Engineer: A phenylalanine stands out from a helix of our target, the DUF1476 domain-containing protein, beside a tryptophan and a leucine.

The target sequence is MAYIDLNEMTRPEAVLADYDTRHGVTARRNMLVGLWAAECLGLSGVEAEDYAWSVHFADLQHPGVDDVVAKIAADFSTRGVAMKERSIREQLRELERRAELQIAAGLHRF

The starting minibinder is SDPEDRDRLGFFRDAEAFLKMKKRRASPKNQPKIQALLDRLGAARARFEAKVREALEAGDEAAVEAAEEQARKDMIAIFKEQQEIAAND

Here is the predicted structure of the unmutated complex.
């Protein structure tokens, strides 16, 4: 017997955080930090989602978090958002913890 | 295989899901262009898998690394072209 609201669960085969949550704290973290950064940049809706995907794909270039942090820092600088790189790293660590907890709590969409 | 191998396949799956989402949201004019990017992604994945298989059979670690780098370049190029399509939509 299904106990889950399928309307909330089935929509996003394209939402990679749910697809990757079984095996990928990193992907969920990247999407979470990307959505946070999009808010700082004044983006919403589809623009915020697109931005978060761009952050995740920045991680593609090199292992580790440096490409993610560098992209966000550059975008903040371009748009006049006053945020030190250290603060971006702190937020990324916090959102990594959140991603871990969300995966452990059961793999729901954003 | 090791976590790095799973991460490379994970990025192909992520890219595929992203492009499918963009295709569904795109205007009918641009849907075929995004389908072409999906086809290119599939071809890039097939080349990557073939190169990795060949390299592993030969015990050639440098060839595995080269296949990984080419896959990254292929996906980045596809993503950049998708951004251009979205800008004209």
């Amino acid at each position: 017997m299904a106990y889950i609201d399928l309307n909330e669960m089935t929509r996003p085969e394209a939402v990679l955080a749910d697809y990757d949550t079984r095996h990928g704290v990193t992907a969920r973290r990247n999407m979470l930090v990307g959505l946070w950064a999009a808010e700082c940049l004044g983006l919403s809706g589809v623009e915020a989602e697109d931005y978060a995907w761009s952050v995740h794909f920045a991680d593609l270039q090199h292992p580790g978090v440096d490409d993610v942090v560098a992209k966000i820092a550059a975008d903040f600088s371009t748009r006049g958002v006053a945020m030190k790189e250290r603060s971006i790293r702190e937020q990324l660590r916090e959102l990594e913890r959140r991603a871990e907890l969300q995966i452990a709590a059961g793999l729901h969409r954003f | 295989s090791d976590p790095e191998d799973r991460d490379r396949l994970g990025f192909f799956r992520d890219a595929e899901a992203f492009l499918k989402m963009k295709k569904r949201r795109a205007s009918p004019k641009n849907q075929p262009k995004i389908q072409a990017l999906l086809d290119r992604l599939g071809a890039a994945r097939a080349r990557f898998e073939a190169k990795v298989r060949e390299a592993l059979e030969a015990g050639d670690e440098a060839a595995v690394e080269a296949a990984e780098e080419q896959a990254r370049k292929d996906m980045i190029a596809i993503f950049k072209e998708q951004q251009e399509i979205a800008a004209n939509d």

Analyst: That is target F57, contacted by binder F11, D14, A15 and F18 on helix 1 and F79 on helix 3. All structures and binding effects here are computed, not measured.

Engineer: Taking the start as the current lead, what does F11Q/D14I do?

Analyst: Binder F11 rests against target H56, F57, D59 and L60, while D14 hydrogen-bonds to H56. The design ranks far worse, with no reliable pose. Losing both a ring and a hydrogen bond probably undermines the interface.

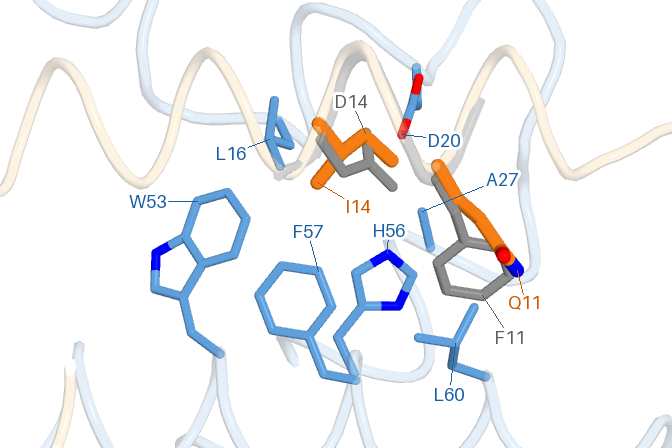
F11Q/D14I is overlaid on the earlier pose, with old side chains gray, new ones orange and target residues, including H56 and F57, blue. Throughout, dashed lines are the polar contacts of just the one model drawn; the discussion ignores those that don't recur across predictions.

Engineer: And R13E/A58G/F79N?

Analyst: Binder R13 grazes target D20, A58 has no stable contact, and F79 meets target F57. This ranks worse and yields no dependable pose. Charge repulsion, a loosened helix 2 or lost aromatic packing could contribute.

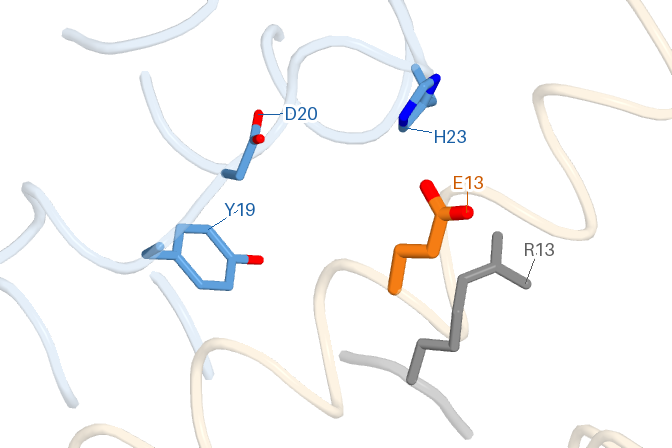
R13E is shown near target Y19, D20 and H23.

Engineer: What about R8L/K22G?

Analyst: In helix 1, R8 has no regular partner and K22 forms a salt bridge with target D50. The pair is predicted to boost binding and becomes the current lead. The binder shifts: L8 brushes target Y19 and L60, and R25 meets target V46. The new seating may outweigh losing the lysine's bridge.

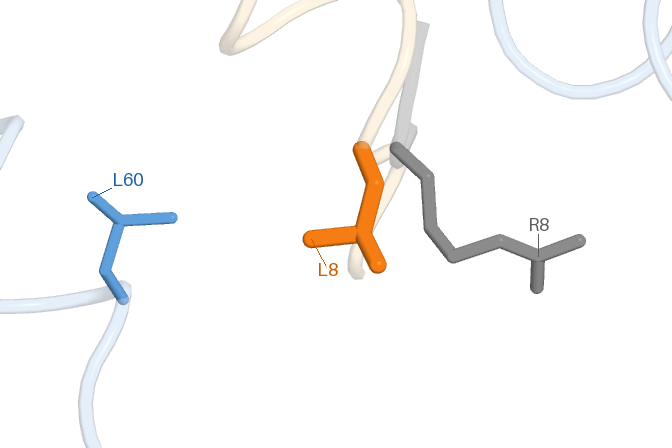
R8L appears by target L60, with the old binder overlaid on the new pose.

Engineer: How does F11V/D14E fare?

Analyst: Binder F11 and D14 now reach target H23 as well as H56 and F57. The design ranks far worse. In a shifted pose, V11 keeps only target L60 and E14 lacks the aspartate's hydrogen bonds, suggesting that size and reach matter here.

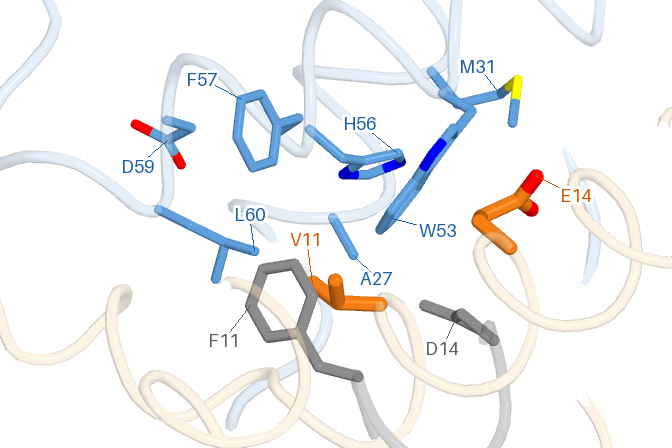
F11V/D14E is drawn with target W53, H56, F57 and L60.

Engineer: What happens with D7R/G22K?

Analyst: Binder D7 lies against target Y19 and H23, while G22 has no steady contact. Predicted binding gets a large boost, making this the current lead. The pose moves, R7 hydrogen-bonds to the backbone of target D59 and L60 and touches P63, and K22 regains target D50. Arginine's long reach to backbone carbonyls may help, as may the restored bridge.

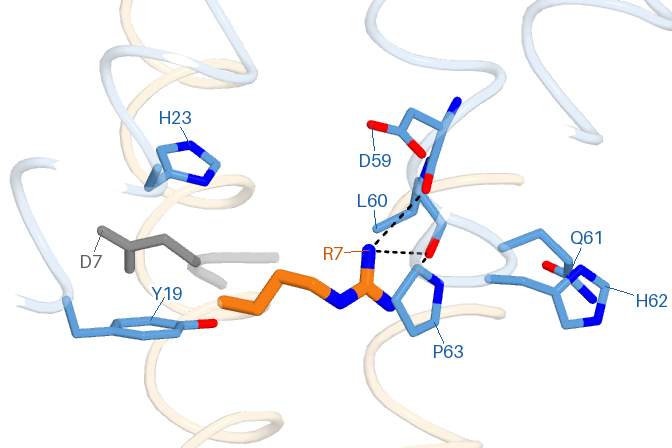
D7R is shown with target D59, L60 and P63.

Engineer: And R7P/D14A?

Analyst: Binder R7 holds that backbone, and D14 hydrogen-bonds to target H23 and H56. This ranks far worse. The binder moves, leaving P7 without a partner and A14 against target W53. Neither side chain can hydrogen-bond, a likely cause, and proline may also disturb the helix.

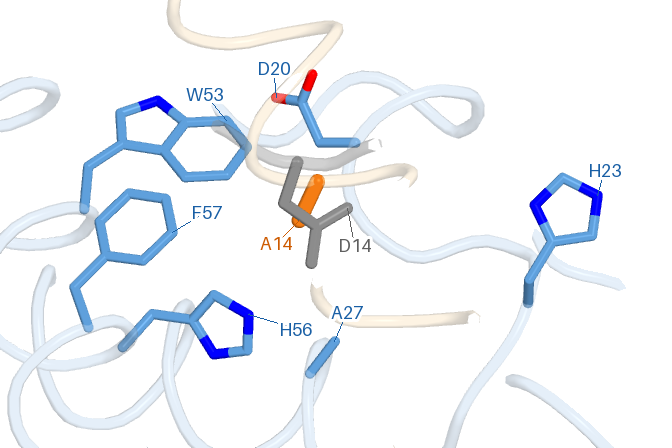
D14A appears among target H23, W53 and H56.

Engineer: What of A15Q/M75S?

Analyst: Binder A15 touches target F57, and M75 on helix 3 touches target L60. These substitutions are predicted to diminish binding. Both contacts persist, but polar side chains presumably suit these hydrophobic partners less well.

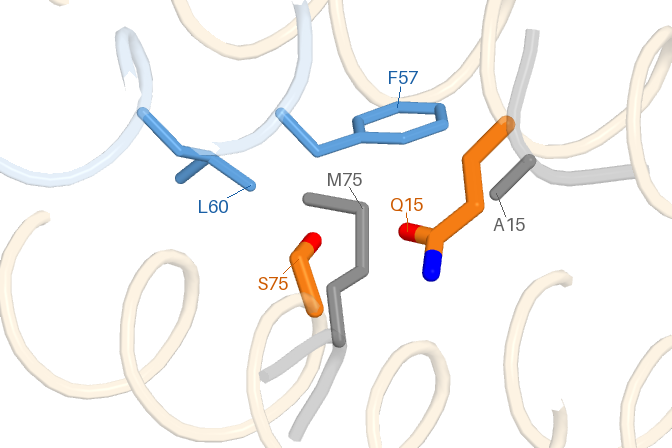
A15Q/M75S is drawn beside target F57 and L60.

Engineer: How about P3E/Q82Y?

Analyst: Neither P3 in the opening loop nor Q82 on helix 3 steadily contacts the target. The ranking is essentially unchanged, so the current lead stays. Binder E3 forms a salt bridge with target R22, perhaps too exposed to add much, and Y82 remains unengaged.

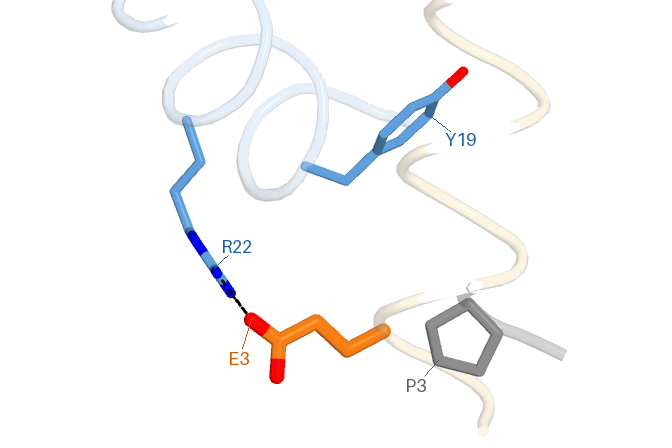
P3E is shown near target Y19 and R22.

Engineer: And D2L/A15L/K22N?

Analyst: Binder D2 lacks a stable partner, A15 touches target F57, and K22 pairs with target D50. The design ranks better and becomes the current lead. L2 settles against target D20, R22 and H23, and L15 against F57. N22 lets go of D50, which binder R25 takes over, while binder I76 reaches target L60 and Q61. Added nonpolar packing may explain the gain, though no substitution is isolated.

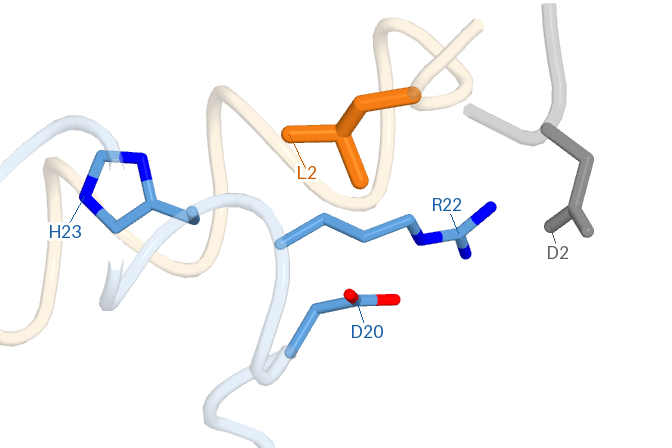
D2L appears by target D20, R22 and H23, with the old binder overlaid on the new pose.

Engineer: What does F18Y/V64D do?

Analyst: Binder F18 lies against target W53 and F57; V64 has no lasting target contact. It ranks worse. Y18 keeps both partners, but binder L2 loses its contacts. The local contacts don't explain this; the added hydroxyl or an aspartate within helix 3 might be unfavorable.

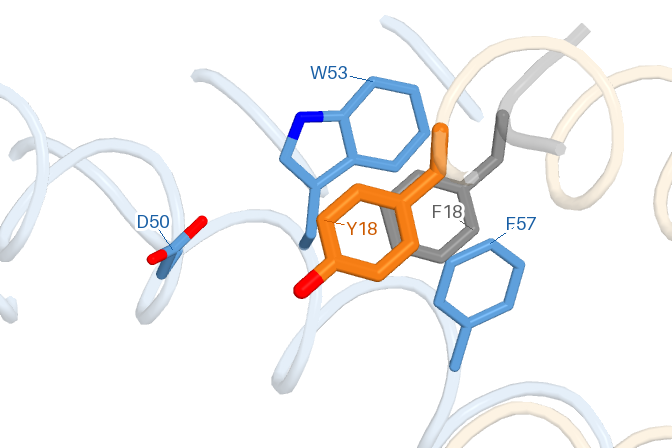
F18Y is drawn with target W53 and F57.

Engineer: And A17E/F18V?

Analyst: Binder A17 has no steady partner, while F18 spans those two target rings. Predicted binding diminishes. The pose shifts, E17 finds no partner, and V18 keeps only target W53, probably being too short to span both.

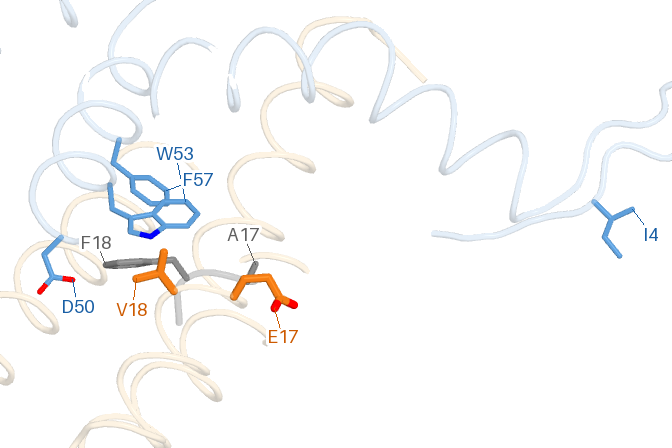
A17E/F18V is shown beside target D50, W53 and F57.

Engineer: What about S1T/R13M/R72K?

Analyst: Binder S1 grazes target R22, R13 pairs with target D18 and touches Y19, and R72 meets target Q61. This ranks about level and isn't carried forward. M13 keeps packing without the salt bridge, while T1 and K72 add hydrogen bonds involving backbone atoms, so the changes may cancel.

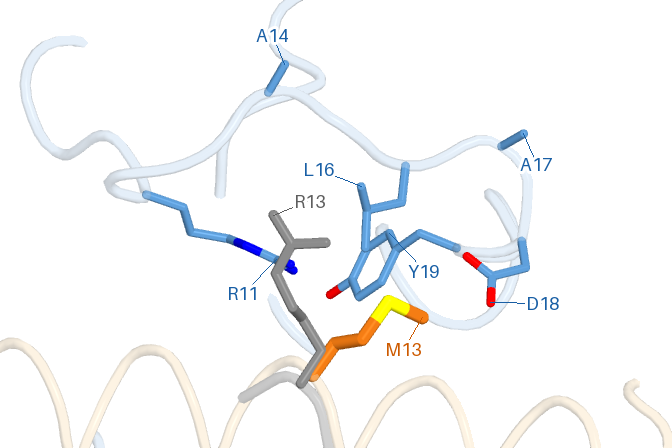
R13M appears near target D18 and Y19.

Engineer: How does F11A/A17V/I76L fare?

Analyst: Binder F11 nestles among target H23, H56, F57, D59 and L60, A17 is free, and I76 touches target L60 and Q61. The design ranks far worse. V17 gains target W53 and L76 keeps L60, but A11 only skims the site, likely leaving the ring's space empty.

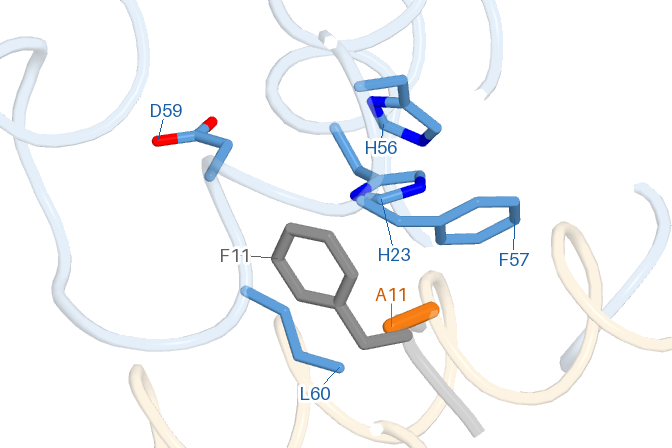
F11A is drawn among target H23, H56, F57 and L60.

Engineer: And F11I/R25Y/F79V?

Analyst: Binder F11 fills that site, R25 pairs with target D50, and F79 covers target S54 and F57. Together the substitutions are predicted to diminish binding. In a shifted pose, I11 retains target F57 and L60, V79 retains F57, and Y25 disengages. Reduced packing and the lost charge pair could both matter.

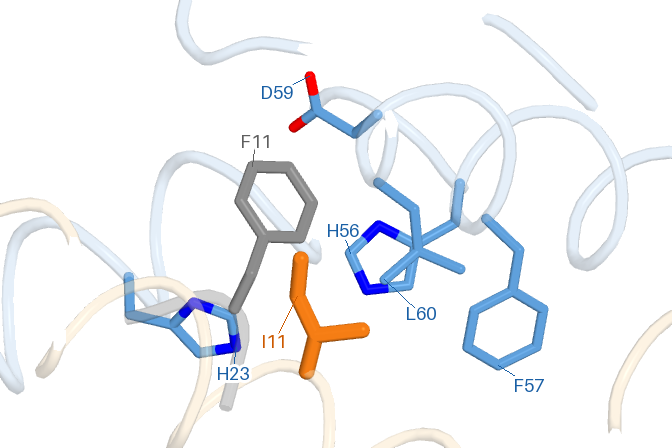
F11I is shown with target H56, F57 and L60.

Engineer: What happens with G10H/F11N/F18L?

Analyst: Binder G10 brushes target Y19 and H23, while F11 and F18 both contact target F57. This ranks far worse. H10 packs against target Y19, D20 and H23, and L18 keeps W53 and F57, but N11 holds only L60. Contacts added nearby apparently cannot make up for the missing rings.

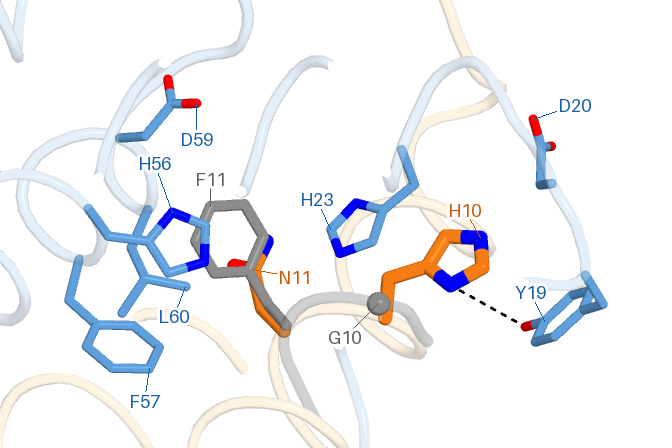
G10H/F11N appears with target Y19, H23, F57 and L60.

Engineer: And F11S/D14V?

Analyst: Beside binder F11 and its contacts, D14 hydrogen-bonds to target Y19, H23 and H56. Predicted binding diminishes sharply, and no trustworthy pose emerges. Serine is probably too small and polar, and valine cannot accept those bonds.

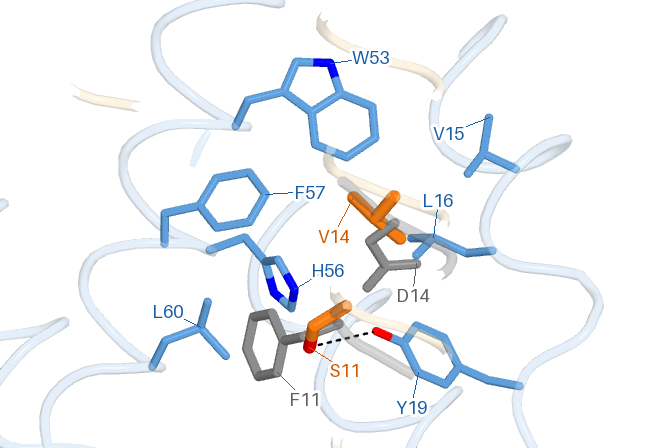
F11S/D14V is drawn near target Y19, H56, F57 and L60.

Engineer: Which design is best overall?

Analyst: The one carrying D2L/D7R/R8L/A15L/K22N, which ranks far better than the start and has a confidently predicted interface.

Its sequence is SLPEDRRLLGFFRDLEAFLKMNKRRASPKNQPKIQALLDRLGAARARFEAKVREALEAGDEAAVEAAEEQARKDMIAIFKEQQEIAAND

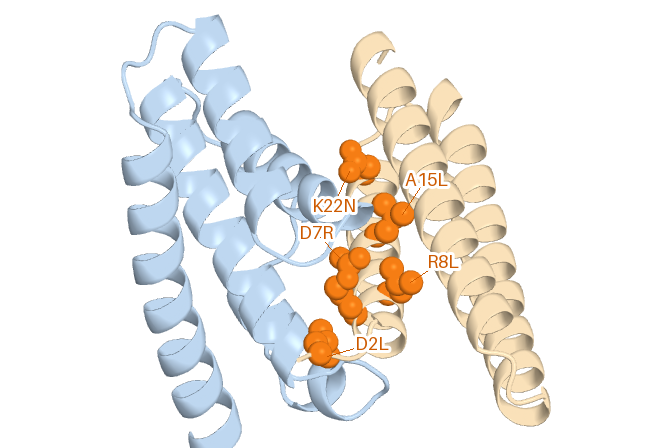
The final complex shows the target in pale blue and the binder in pale orange, with side chains changed from the start as orange spheres.

Engineer: So what does this target want?

Analyst: The predictions favor hydrophobic cover over target W53, F57 and L60: phenylalanines at binder positions 11, 18 and 79, supported by nonpolar residues at 15, 75 and 76. They also favor aspartate at 14 for the target's histidines, arginine at 7 for its D59 and L60 backbone, leucine at 2, and a positive residue within reach of target D50.

Substitutions come in groups, so each position's role is an inference. Still, every design replacing binder F11, D14, F18 or F79 ranks worse, even with similar side chains. The predictions argue against shrinking those rings, making that hydrophobic face polar, or giving up the aspartate's hydrogen bonds.